Reading mutations in a minibinder for ureidoglycolate hydrolase

The target is ureidoglycolate hydrolase from an Actinomycetes bacterium, or possibly one domain of it. Its site is a patch of largely hydrophobic strands bordered by loops.

Target sequence: MSKSEHPMPVIPIQPFTEEAWSPFGWVPVDDSDDRDGEHRLHFDLDDAHVNIISHSTDELPTSSEGFLCEKFFRHATHTQVLMSLDNSCVVGVAPPNTDFSQSNSIETVRAFCLRPLEPVVLFQGTWHWGPYPSDEEEVRLFNVQGHGFAGDNEMADLASLGLVLRFAFALS

The starting binder, a helical design of 75 residues: MSPELKAYWKAKKKEFKDKIIQLIKDYNQALDDADDNGGSDDDKEEAEEFYGQEAHDAIQDFIKIKNAVAREAAQ

Here is the predicted structure of the unmutated complex.
Amino acid sequence: MSKSEHPMPVIPIQPFTEEAWSPFGWVPVDDSDDRDGEHRLHFDLDDAHVNIISHSTDELPTSSEGFLCEKFFRHATHTQVLMSLDNSCVVGVAPPNTDFSQSNSIETVRAFCLRPLEPVVLFQGTWHWGPYPSDEEEVRLFNVQGHGFAGDNEMADLASLGLVLRFAFALS
Amino acid sequence: MSPELKAYWKAKKKEFKDKIIQLIKDYNQALDDADDNGGSDDDKEEAEEFYGQEAHDAIQDFIKIKNAVAREAAQ
């Protein structure tokens, strides 16, 4: 039920850059980079959960106009590593301090296309949606997050606040 | 990018992906072993620390290779 008479805000899907990502997390660097060690993974109880997560196009809300985002999730107590294995994907993010009950909150939302084998890290509390496939039927991602993630998975239900966002690639 | 560099990069991407997949299989096996043998929370925590470090090291090694390939391709 995203058939509102109101315009859906459109967030352009941008190419990934470290500068644009910096409010939401960081990018791993090799051990010869002066920035190595500036950020550390954090998990309460020193527990990391390592797996492969899978998302398919069947999980996306129906839309002829792009990727719909009706909710965000976050993990308040741990960081999260994500790296697509084979296919590109789209992720929506908002900074950890975003309060979606505020009228200007969507101004902080960004959407990125993540490419295979290019890892990113979410800060503790970064709001995220996806990642979901952008050009194939399925995306599989290497994932590291806190072991207690099921108990630390806060949701912001944008649809209940009358908001549905659309993430869209630029027309070529 | 030269055909030789393209082939090298393709092989390194495959090696890295295969390593990550195997690391996850080994991690899951360690957790299953802990559950099957009456392992403690300490045993699972040790597995998580070990495989977290292995994942960190694998990613750093791959980024080093990626950066080297990018420098070579730019010449």
């Amino acid at each position: 039920m995203s058939k509102s008479e109101h315009p859906m805000p459109v967030i352009p899907i941008q190419p990934f850059t470290e500068e644009a990502w910096s409010p939401f997390g960081w990018v791993p660097v090799d051990d010869s980079d002066d920035r190595d060690g500036e950020h550390r993974l954090h998990f309460d109880l020193d527990d990391a959960h390592v797996n492969i997560i899978s998302h398919s196009t069947d999980e996306l809300p129906t839309s002829s106009e792009g990727f719909l985002c009706e909710k965000f999730f976050r993990h308040a107590t741990h960081t999260q590593v994500l790296m697509s294995l084979d296919n590109s994907c789209v992720v929506g993010v908002a900074p950890p301090n975003t309060d979606f009950s505020q009228s200007n909150s969507i101004e902080t939302v960004r959407a990125f296309c993540l490419r295979p084998l290019e890892p990113v890290v979410l800060f503790q509390g970064t709001w995220h949606w996806g990642p979901y496939p952008s050009d194939e039927e399925e995306v599989r991602l290497f994932n590291v997050q806190g072991h207690g993630f099921a108990g630390d998975n806060e949701m912001a239900d944008l649809a209940s606040l009358g908001l549905v966002l659309r993430f869209a690639f630029a027309l070529s | 990018m030269s055909p030789e560099l393209k082939a090298y990069w393709k092989a390194k991407k495959k090696e890295f992906k295969d390593k990550i997949i195997q690391l996850i299989k080994d991690y899951n096996q360690a957790l299953d072993d802990a559950d099957d043998n009456g392992g403690s929370d300490d045993d699972k925590e040790e597995a998580e620390e070990f495989y977290g470090q292995e994942a960190h090291d694998a990613i750093q090694d791959f980024i080093k290779i990626k950066n080297a390939v990018a420098r070579e391709a730019a010449q």

All structures and outcomes here come from computation rather than experiment. Each step mutates the working design, meaning the best binder so far, and is judged against it.

Q: Step 1 makes F16V and I63K. Binder Phe16 rests on target Met83 and Leu117, and binder Ile63 on target Pro28, Val29 and Asp30. Predict the outcome for complex formation.

A: Complex formation is predicted to be strongly disfavoured, and no reliable pose emerges. Lost hydrophobic packing at either position may be responsible.

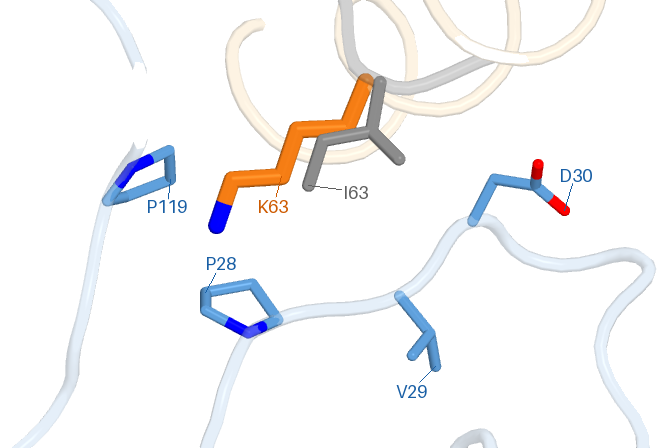
I63K laid onto the earlier pose near target Pro28, Val29 and Asp30, with the old side chain gray, the new one orange and target residues blue. Only one of the repeated predictions is pictured each time, with dashes for its possible hydrogen bonds; the description keeps to bonds found in a majority of the models.

Q: Step 2 makes I24W and I59M. Binder Ile24 sits against target Val50, Asn51, Ile52 and Phe142, and binder Ile59 meets the same phenylalanine. Is this variant a weaker or stronger partner?

A: Much weaker, by prediction. Its placement is uncertain, but tryptophan may be too bulky to lie against these strands.

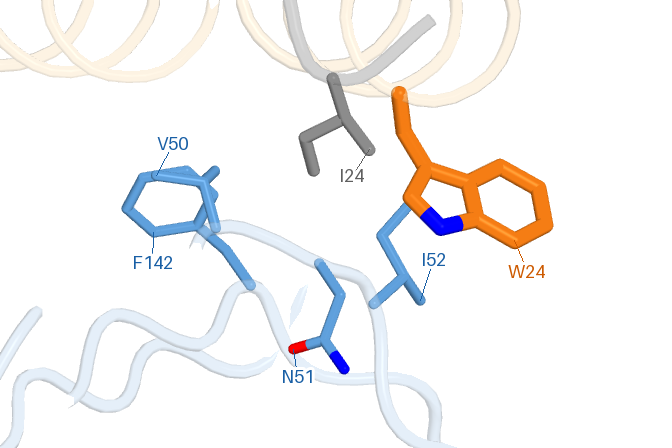
I24W beside target Val50, Asn51, Ile52 and Phe142.

Q: Step 3 makes F16N, Y27V and I63K. Binder Phe16 covers target Met83 and Leu117, binder Tyr27 touches target Val50, and binder Ile63 lies along target Pro28 to Asp30. Could you assess whether the binder becomes better or worse?

A: A far worse binder is predicted, with no dependable pose. Giving up packing side chains at three places probably costs too much, though their shares cannot be separated.

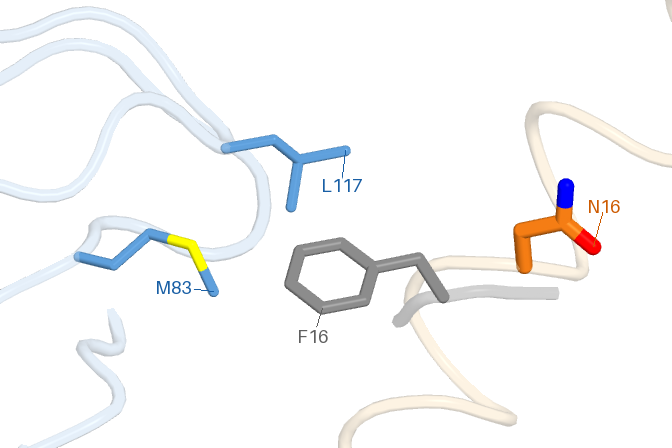
F16N laid onto the earlier pose beside target Met83 and Leu117.

Q: Step 4 makes K17H and I20Y. Binder Lys17 touches target Leu85 and forms a salt bridge with Asp86, while binder Ile20 meets target Phe142. True or false: the variant binds less well than the working design.

A: True; it is predicted to bind far less well and cannot be placed reliably. Histidine, mostly uncharged, would likely lose the salt bridge, and tyrosine may crowd the strands.

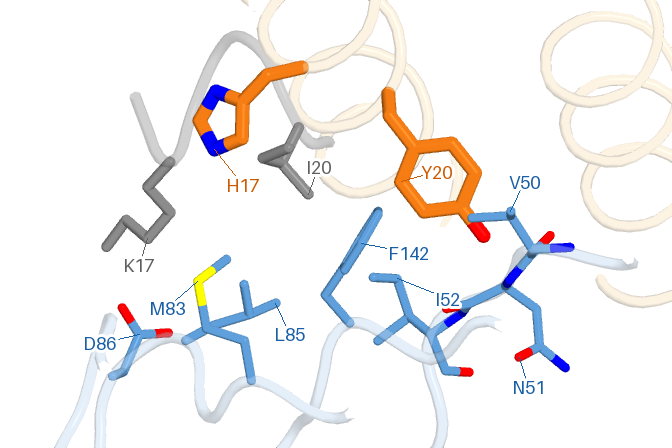
I20Y and K17H near target Leu85, Asp86 and Phe142.

Q: Step 5 makes E45Y and I63Y. Binder Glu45 lies near the like charge of target Asp47, and binder Ile63 leans on target Pro28 to Asp30. Predict the effect on complex formation.

A: Complex formation is predicted to be disfavoured, and the new contacts are uncertain. Removing a repulsion should help, so the tyrosine ring at binder position 63 may fit its loop poorly.

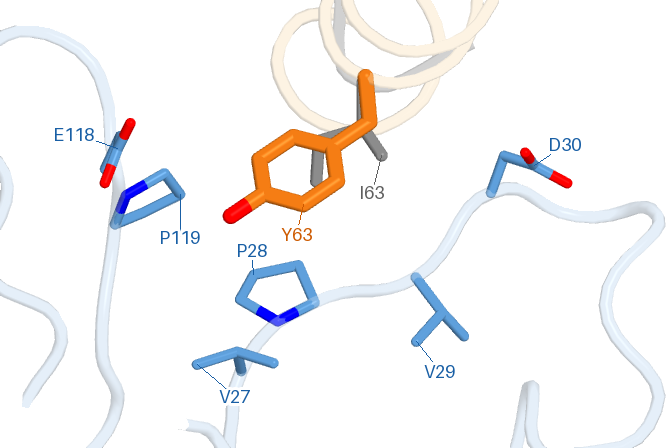
I63Y near target Pro28, Val29, Asp30 and Pro119.

Q: Step 6 makes E48R, I59T and N67S. Binder Glu48 sits near target Asp47 and hydrogen-bonds to His147. Binder Ile59 touches target Phe142, and binder Asn67 hydrogen-bonds to target Asp30. Is the variant a weaker or stronger partner?

A: Weaker, the prediction suggests, with no trustworthy pose. Arginine ought to suit the nearby aspartate, but the smaller threonine and serine may sacrifice packing and a hydrogen bond.

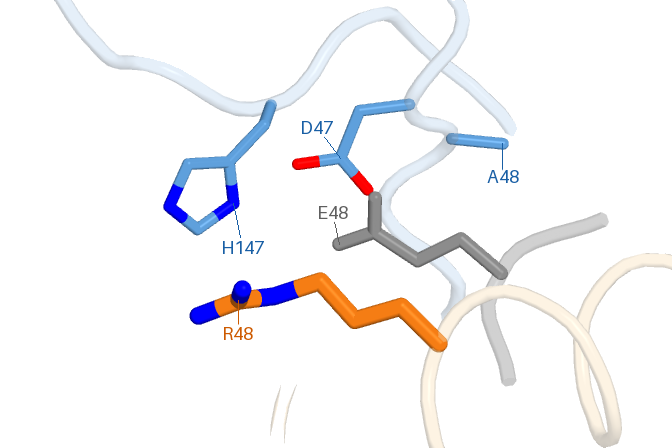
E48R beside target Asp47, Ala48 and His147.

Q: Step 7 makes F16L and K66R. Binder Phe16 contacts target Met83 and Leu117, and binder Lys66 pairs with target Glu118. Would you judge this a better or a worse binder?

A: A worse binder, as modelled. Both mutations preserve the side chain's general character, and without a settled pose the contacts offer no explanation.

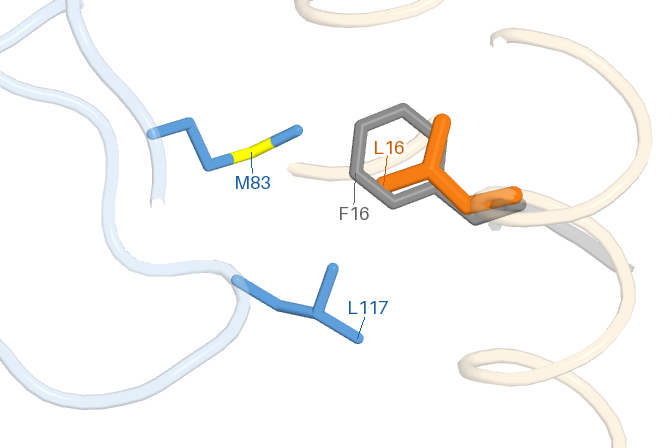
F16L beside target Met83 and Leu117.

Q: Step 8 makes E45R and E48R. Both binder glutamates lie near target Asp47, and Glu48 also touches and hydrogen-bonds to target His147. True or false: the binder no longer binds as well.

A: False; it is predicted to bind far better and becomes the working design. Binder Arg45 lies against target Asp47, while binder Arg48 forms a salt bridge with that aspartate and touches target Ala48 and His147. Binder Tyr27 also gains contact with target His49. Turning repulsion into attraction is the likely reason. Since step 6 also contains E48R, its loss probably comes from the accompanying mutations.

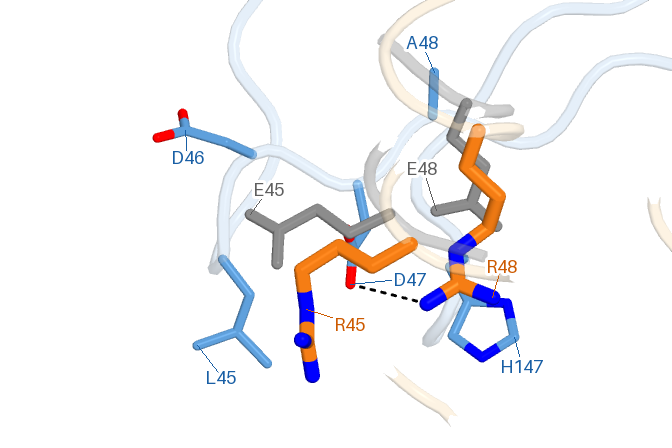
E48R and E45R near target Asp46, Asp47, Ala48 and His147.

Q: Step 9 makes E49K and K64R. Binder Glu49 grazes target Asp46, while binder Lys64 touches target Asp30 and pairs with Asp31. Predict the outcome for complex formation.

A: Complex formation is predicted to be favoured, and both mutations are carried forward. Binder Lys49 forms a salt bridge with target Asp46, and binder Arg64 keeps the old lysine's contacts. The new charge pair seems the likelier source of the gain, which comes despite some lost packing on target His49 and Phe142.

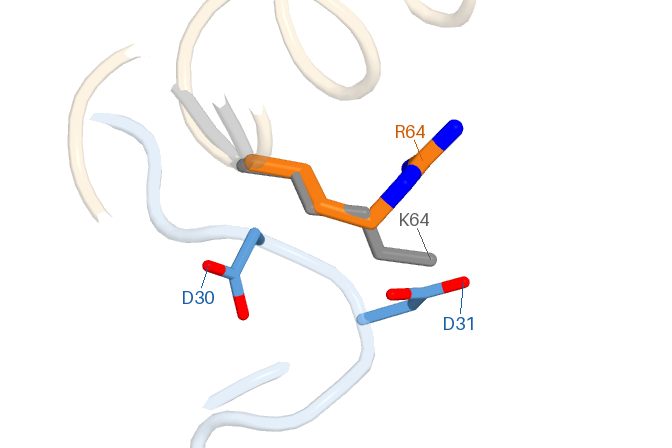
K64R beside target Asp30 and Asp31.

Q: Step 10 makes K19Q and Q60K. Binder Lys19 has no consistent target contact. Binder Gln60 touches target Asp30 and Asp31 and hydrogen-bonds to Asp36 and the Val29 backbone. Is this a weaker or stronger partner?

A: Apparently neither; predicted binding is about the same, and the working design stays. Binder Gln19 remains out of steady contact, while Lys60 forms a salt bridge with target Asp36, perhaps an even trade for the hydrogen bonds.

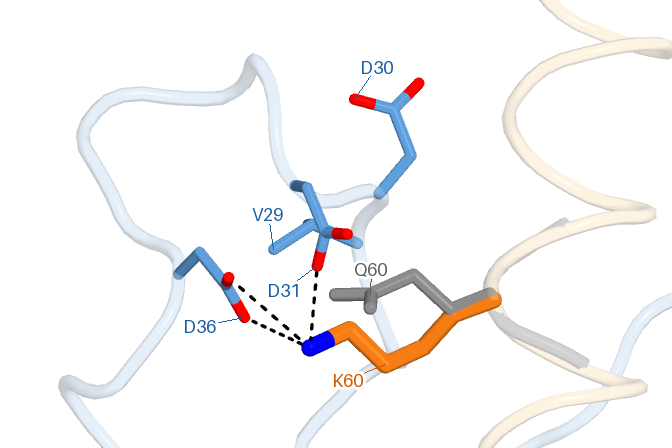
Q60K near target Val29, Asp30, Asp31 and Asp36.

Q: Step 11 makes H56Q and I59W. Binder His56 rests on target Leu41, and binder Ile59 currently meets target Pro28. Could you assess whether this makes a better or a worse binder?

A: A far worse binder is predicted. Binder Gln56 still touches target Leu41, and binder Trp59 reaches target Pro28, Leu41 and Val81, but binder Gln60 loses its hydrogen bonds. The large ring may displace this stretch of helix.

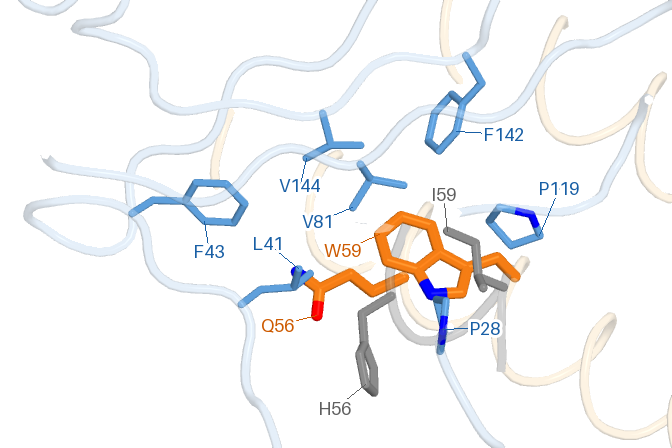
I59W and H56Q among target Pro28, Leu41, Val81 and Phe142.

Q: Step 12 makes R45E and K66E. Binder Arg45 now has a salt bridge with target Asp47, and binder Lys66 just brushes target Glu118. True or false: the variant binds less well.

A: True; predicted binding is far poorer, with no reliable pose. Both mutations put negative charge near target carboxylates, so repulsion is the probable cause.

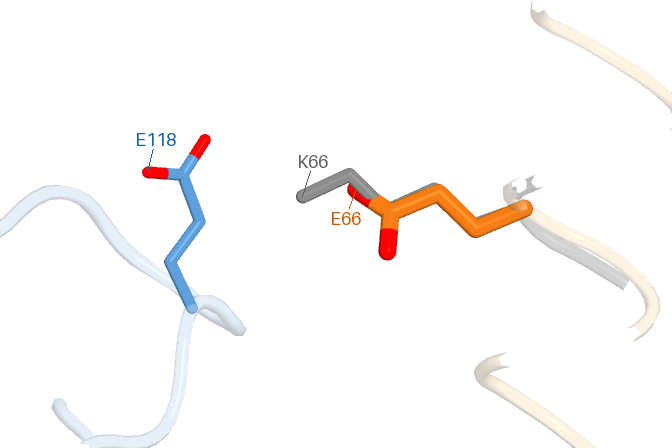
K66E laid onto the earlier pose beside target Glu118.

Q: Step 13 makes R45Q and Q60K. Binder Arg45 pairs with target Asp47, and binder Gln60 hydrogen-bonds to target Asp36 and the Val29 backbone. Predict the effect on complex formation.

A: The pair is predicted to leave complex formation essentially unaffected, and is not kept. Binder Gln45 only skims target Asp46 and Asp47, while binder Lys60 pairs with target Asp36. Read alongside step 10, this suggests that avoiding negative charge at binder position 45 matters more than making a salt bridge.

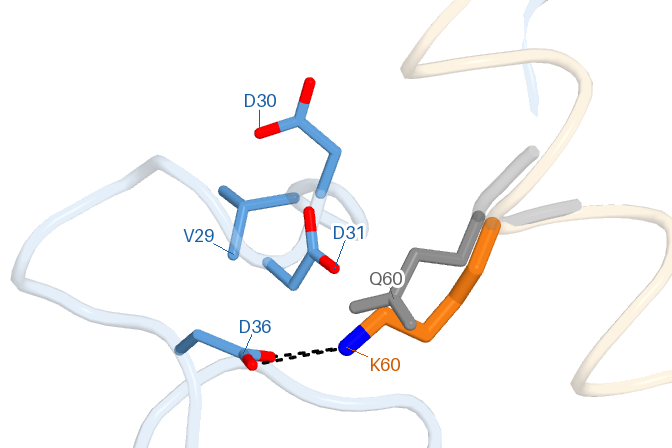
Q60K beside target Val29, Asp30, Asp31 and Asp36.

Q: Step 14 makes I24M and Y27F. Binder Ile24 contacts target Asn51, Ile52 and Phe142, and binder Tyr27 lies on target Val50. Is the variant a weaker or stronger partner?

A: Much weaker, it appears from the prediction. Binder Met24 gains target Val50 but loses Phe142, and binder Phe27 hardly reaches that valine. A poorly fitting longer chain, the missing hydroxyl, or both could explain the drop.

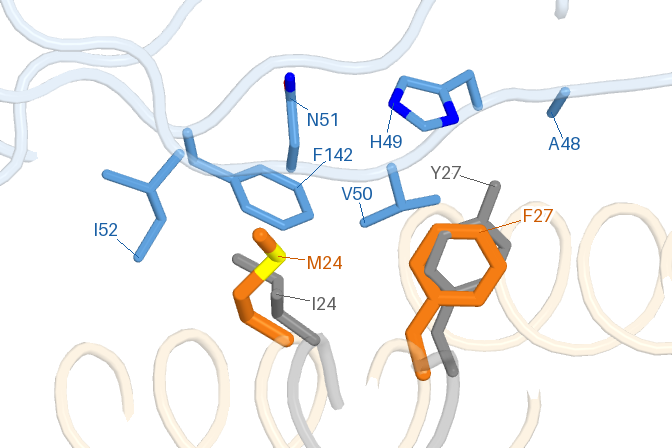
I24M and Y27F near target Val50, Asn51, Ile52 and Phe142.

Q: Step 15 makes I24V, Q60L and R64K. Binder Ile24 meets target Asn51, Ile52 and Phe142. Binder Gln60 hydrogen-bonds to target Val29 and Asp36, and binder Arg64 touches target Asp30 and pairs with Asp31. Would you expect a better or a worse binder?

A: A better binder, by prediction, and all three mutations enter the working design. Binder Val24 and the restored Lys64 keep their predecessors' contacts, while Leu60 rests on target Asp30 without the hydrogen bonds. Binder Arg45 gains a hydrogen bond to the backbone of target Asp46. The helices may seat more comfortably, but no single mutation can take the credit.

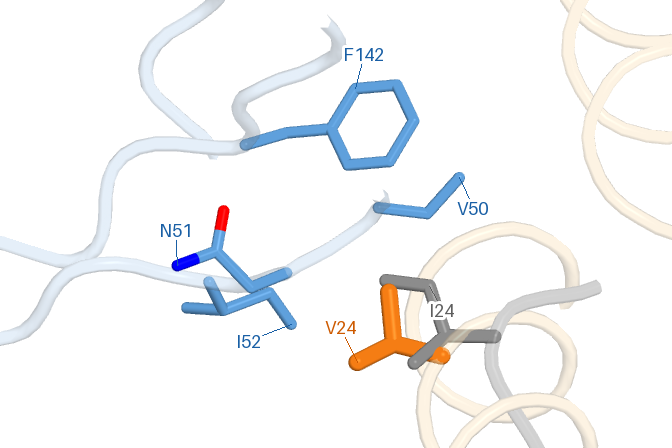
I24V beside target Val50, Asn51, Ile52 and Phe142.

Q: Step 16 makes F16I and Y27R. Binder Phe16 covers target Met83 and Leu117. Binder Tyr27 touches target His49 and Val50 and hydrogen-bonds to the Ala48 backbone. True or false: the binder no longer binds as well.

A: False; it is predicted to bind about as well, and the working design is unchanged. Binder Ile16 keeps only target Leu117, while binder Arg27 hydrogen-bonds to target His49 and the Val50 backbone. Arginine may substitute for tyrosine because both combine reach with a polar tip.

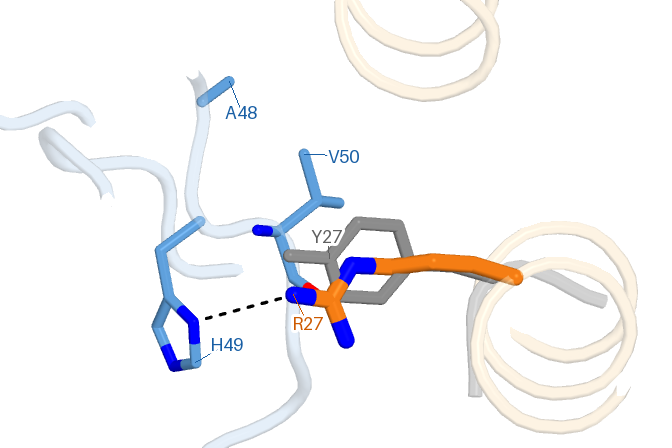
Y27R beside target Ala48, His49 and Val50.

Q: Step 17 makes Y27W and A55R. Binder Tyr27 engages target Ala48, His49 and Val50, and binder Ala55 lightly touches target Phe43, Phe142 and Val144. Predict the outcome for complex formation.

A: Complex formation is predicted to be strongly disfavoured, and the pose is uncertain. Arginine probably forces a long, charged chain into a tight hydrophobic space, and tryptophan may add crowding.

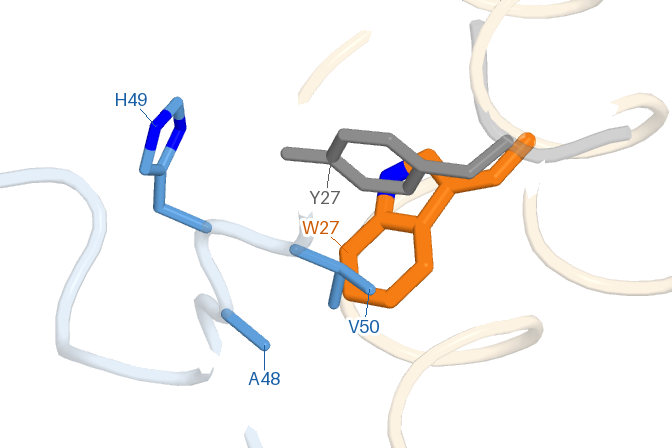
Y27W laid onto the earlier pose near target Ala48, His49 and Val50.

Q: Step 18 makes R48Q, I59W and F62W. Binder Arg48 pairs with target Asp47, binder Ile59 contacts target Leu41, Pro119 and Phe142, and binder Phe62 rests on target Leu117. Is this a weaker or stronger partner?

A: Far weaker, as computed. Binder Gln48 hydrogen-bonds to target His147 but lacks the salt bridge. Binder Trp59 spreads onto target Pro28, Val81 and Val144, and binder Trp62 hydrogen-bonds to the backbone of target Leu117, yet binder Tyr27 and Arg45 lose their bonds to the target backbone. Lost charge pairing and excess bulk plausibly outweigh the added contacts.

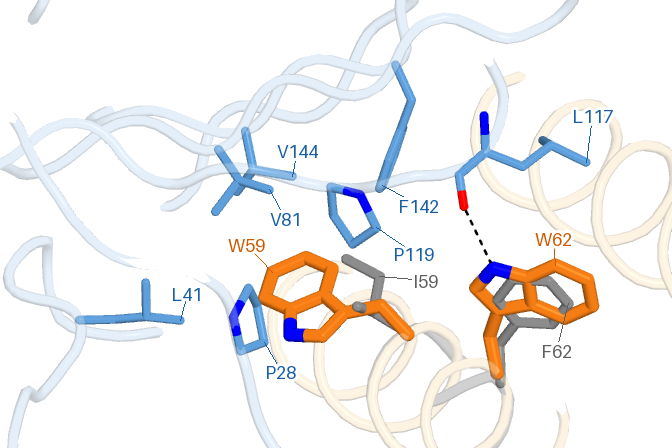
I59W and F62W among target Leu41, Val81, Leu117 and Phe142.

The best design overall is that of step 15, predicted to bind far better than the start. It carries I24V, E45R, E48R, E49K and Q60L.

Final sequence: MSPELKAYWKAKKKEFKDKIIQLVKDYNQALDDADDNGGSDDDKREARKFYGQEAHDAILDFIKIKNAVAREAAQ

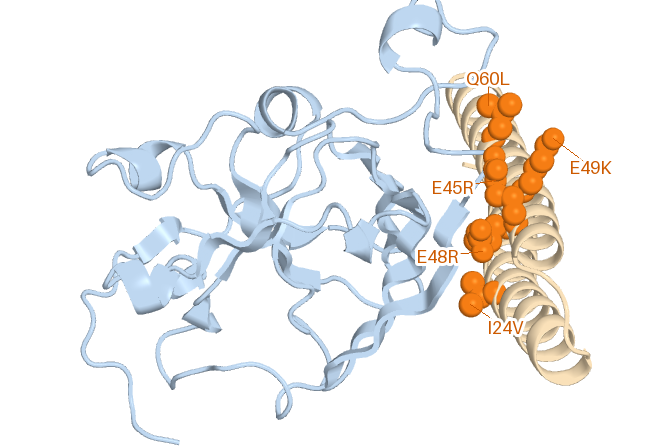
The final complex, with the target pale blue, the binder pale orange and side chains that differ from the start as orange spheres.

The predictions favour positive charge at binder positions 45, 48 and 49, facing target Asp46 and Asp47. Glutamine appears tolerable at 45, but acidic residues are best avoided across this patch. The best design also retains polar links from binder Lys17, Lys64 and Asn67 to target Asp86, Asp31 and Asp30, respectively.

Around target Phe142, the predictions favour compact hydrophobic side chains on the binder: isoleucine at 20 and 59, valine or isoleucine at 24, and alanine at 55. Every variant with a longer or bulkier residue there fares far worse, although each also carries other mutations.

Farther out, they favour hydrophobic cover for target Leu117 from binder positions 16 and 62, and isoleucine at binder position 63 against target Pro28 to Asp30. Binder position 60 accepts glutamine, lysine or leucine. Binder position 27 seems to need a long side chain with a hydrogen-bonding tip, such as tyrosine or arginine, in preference to valine, phenylalanine or tryptophan.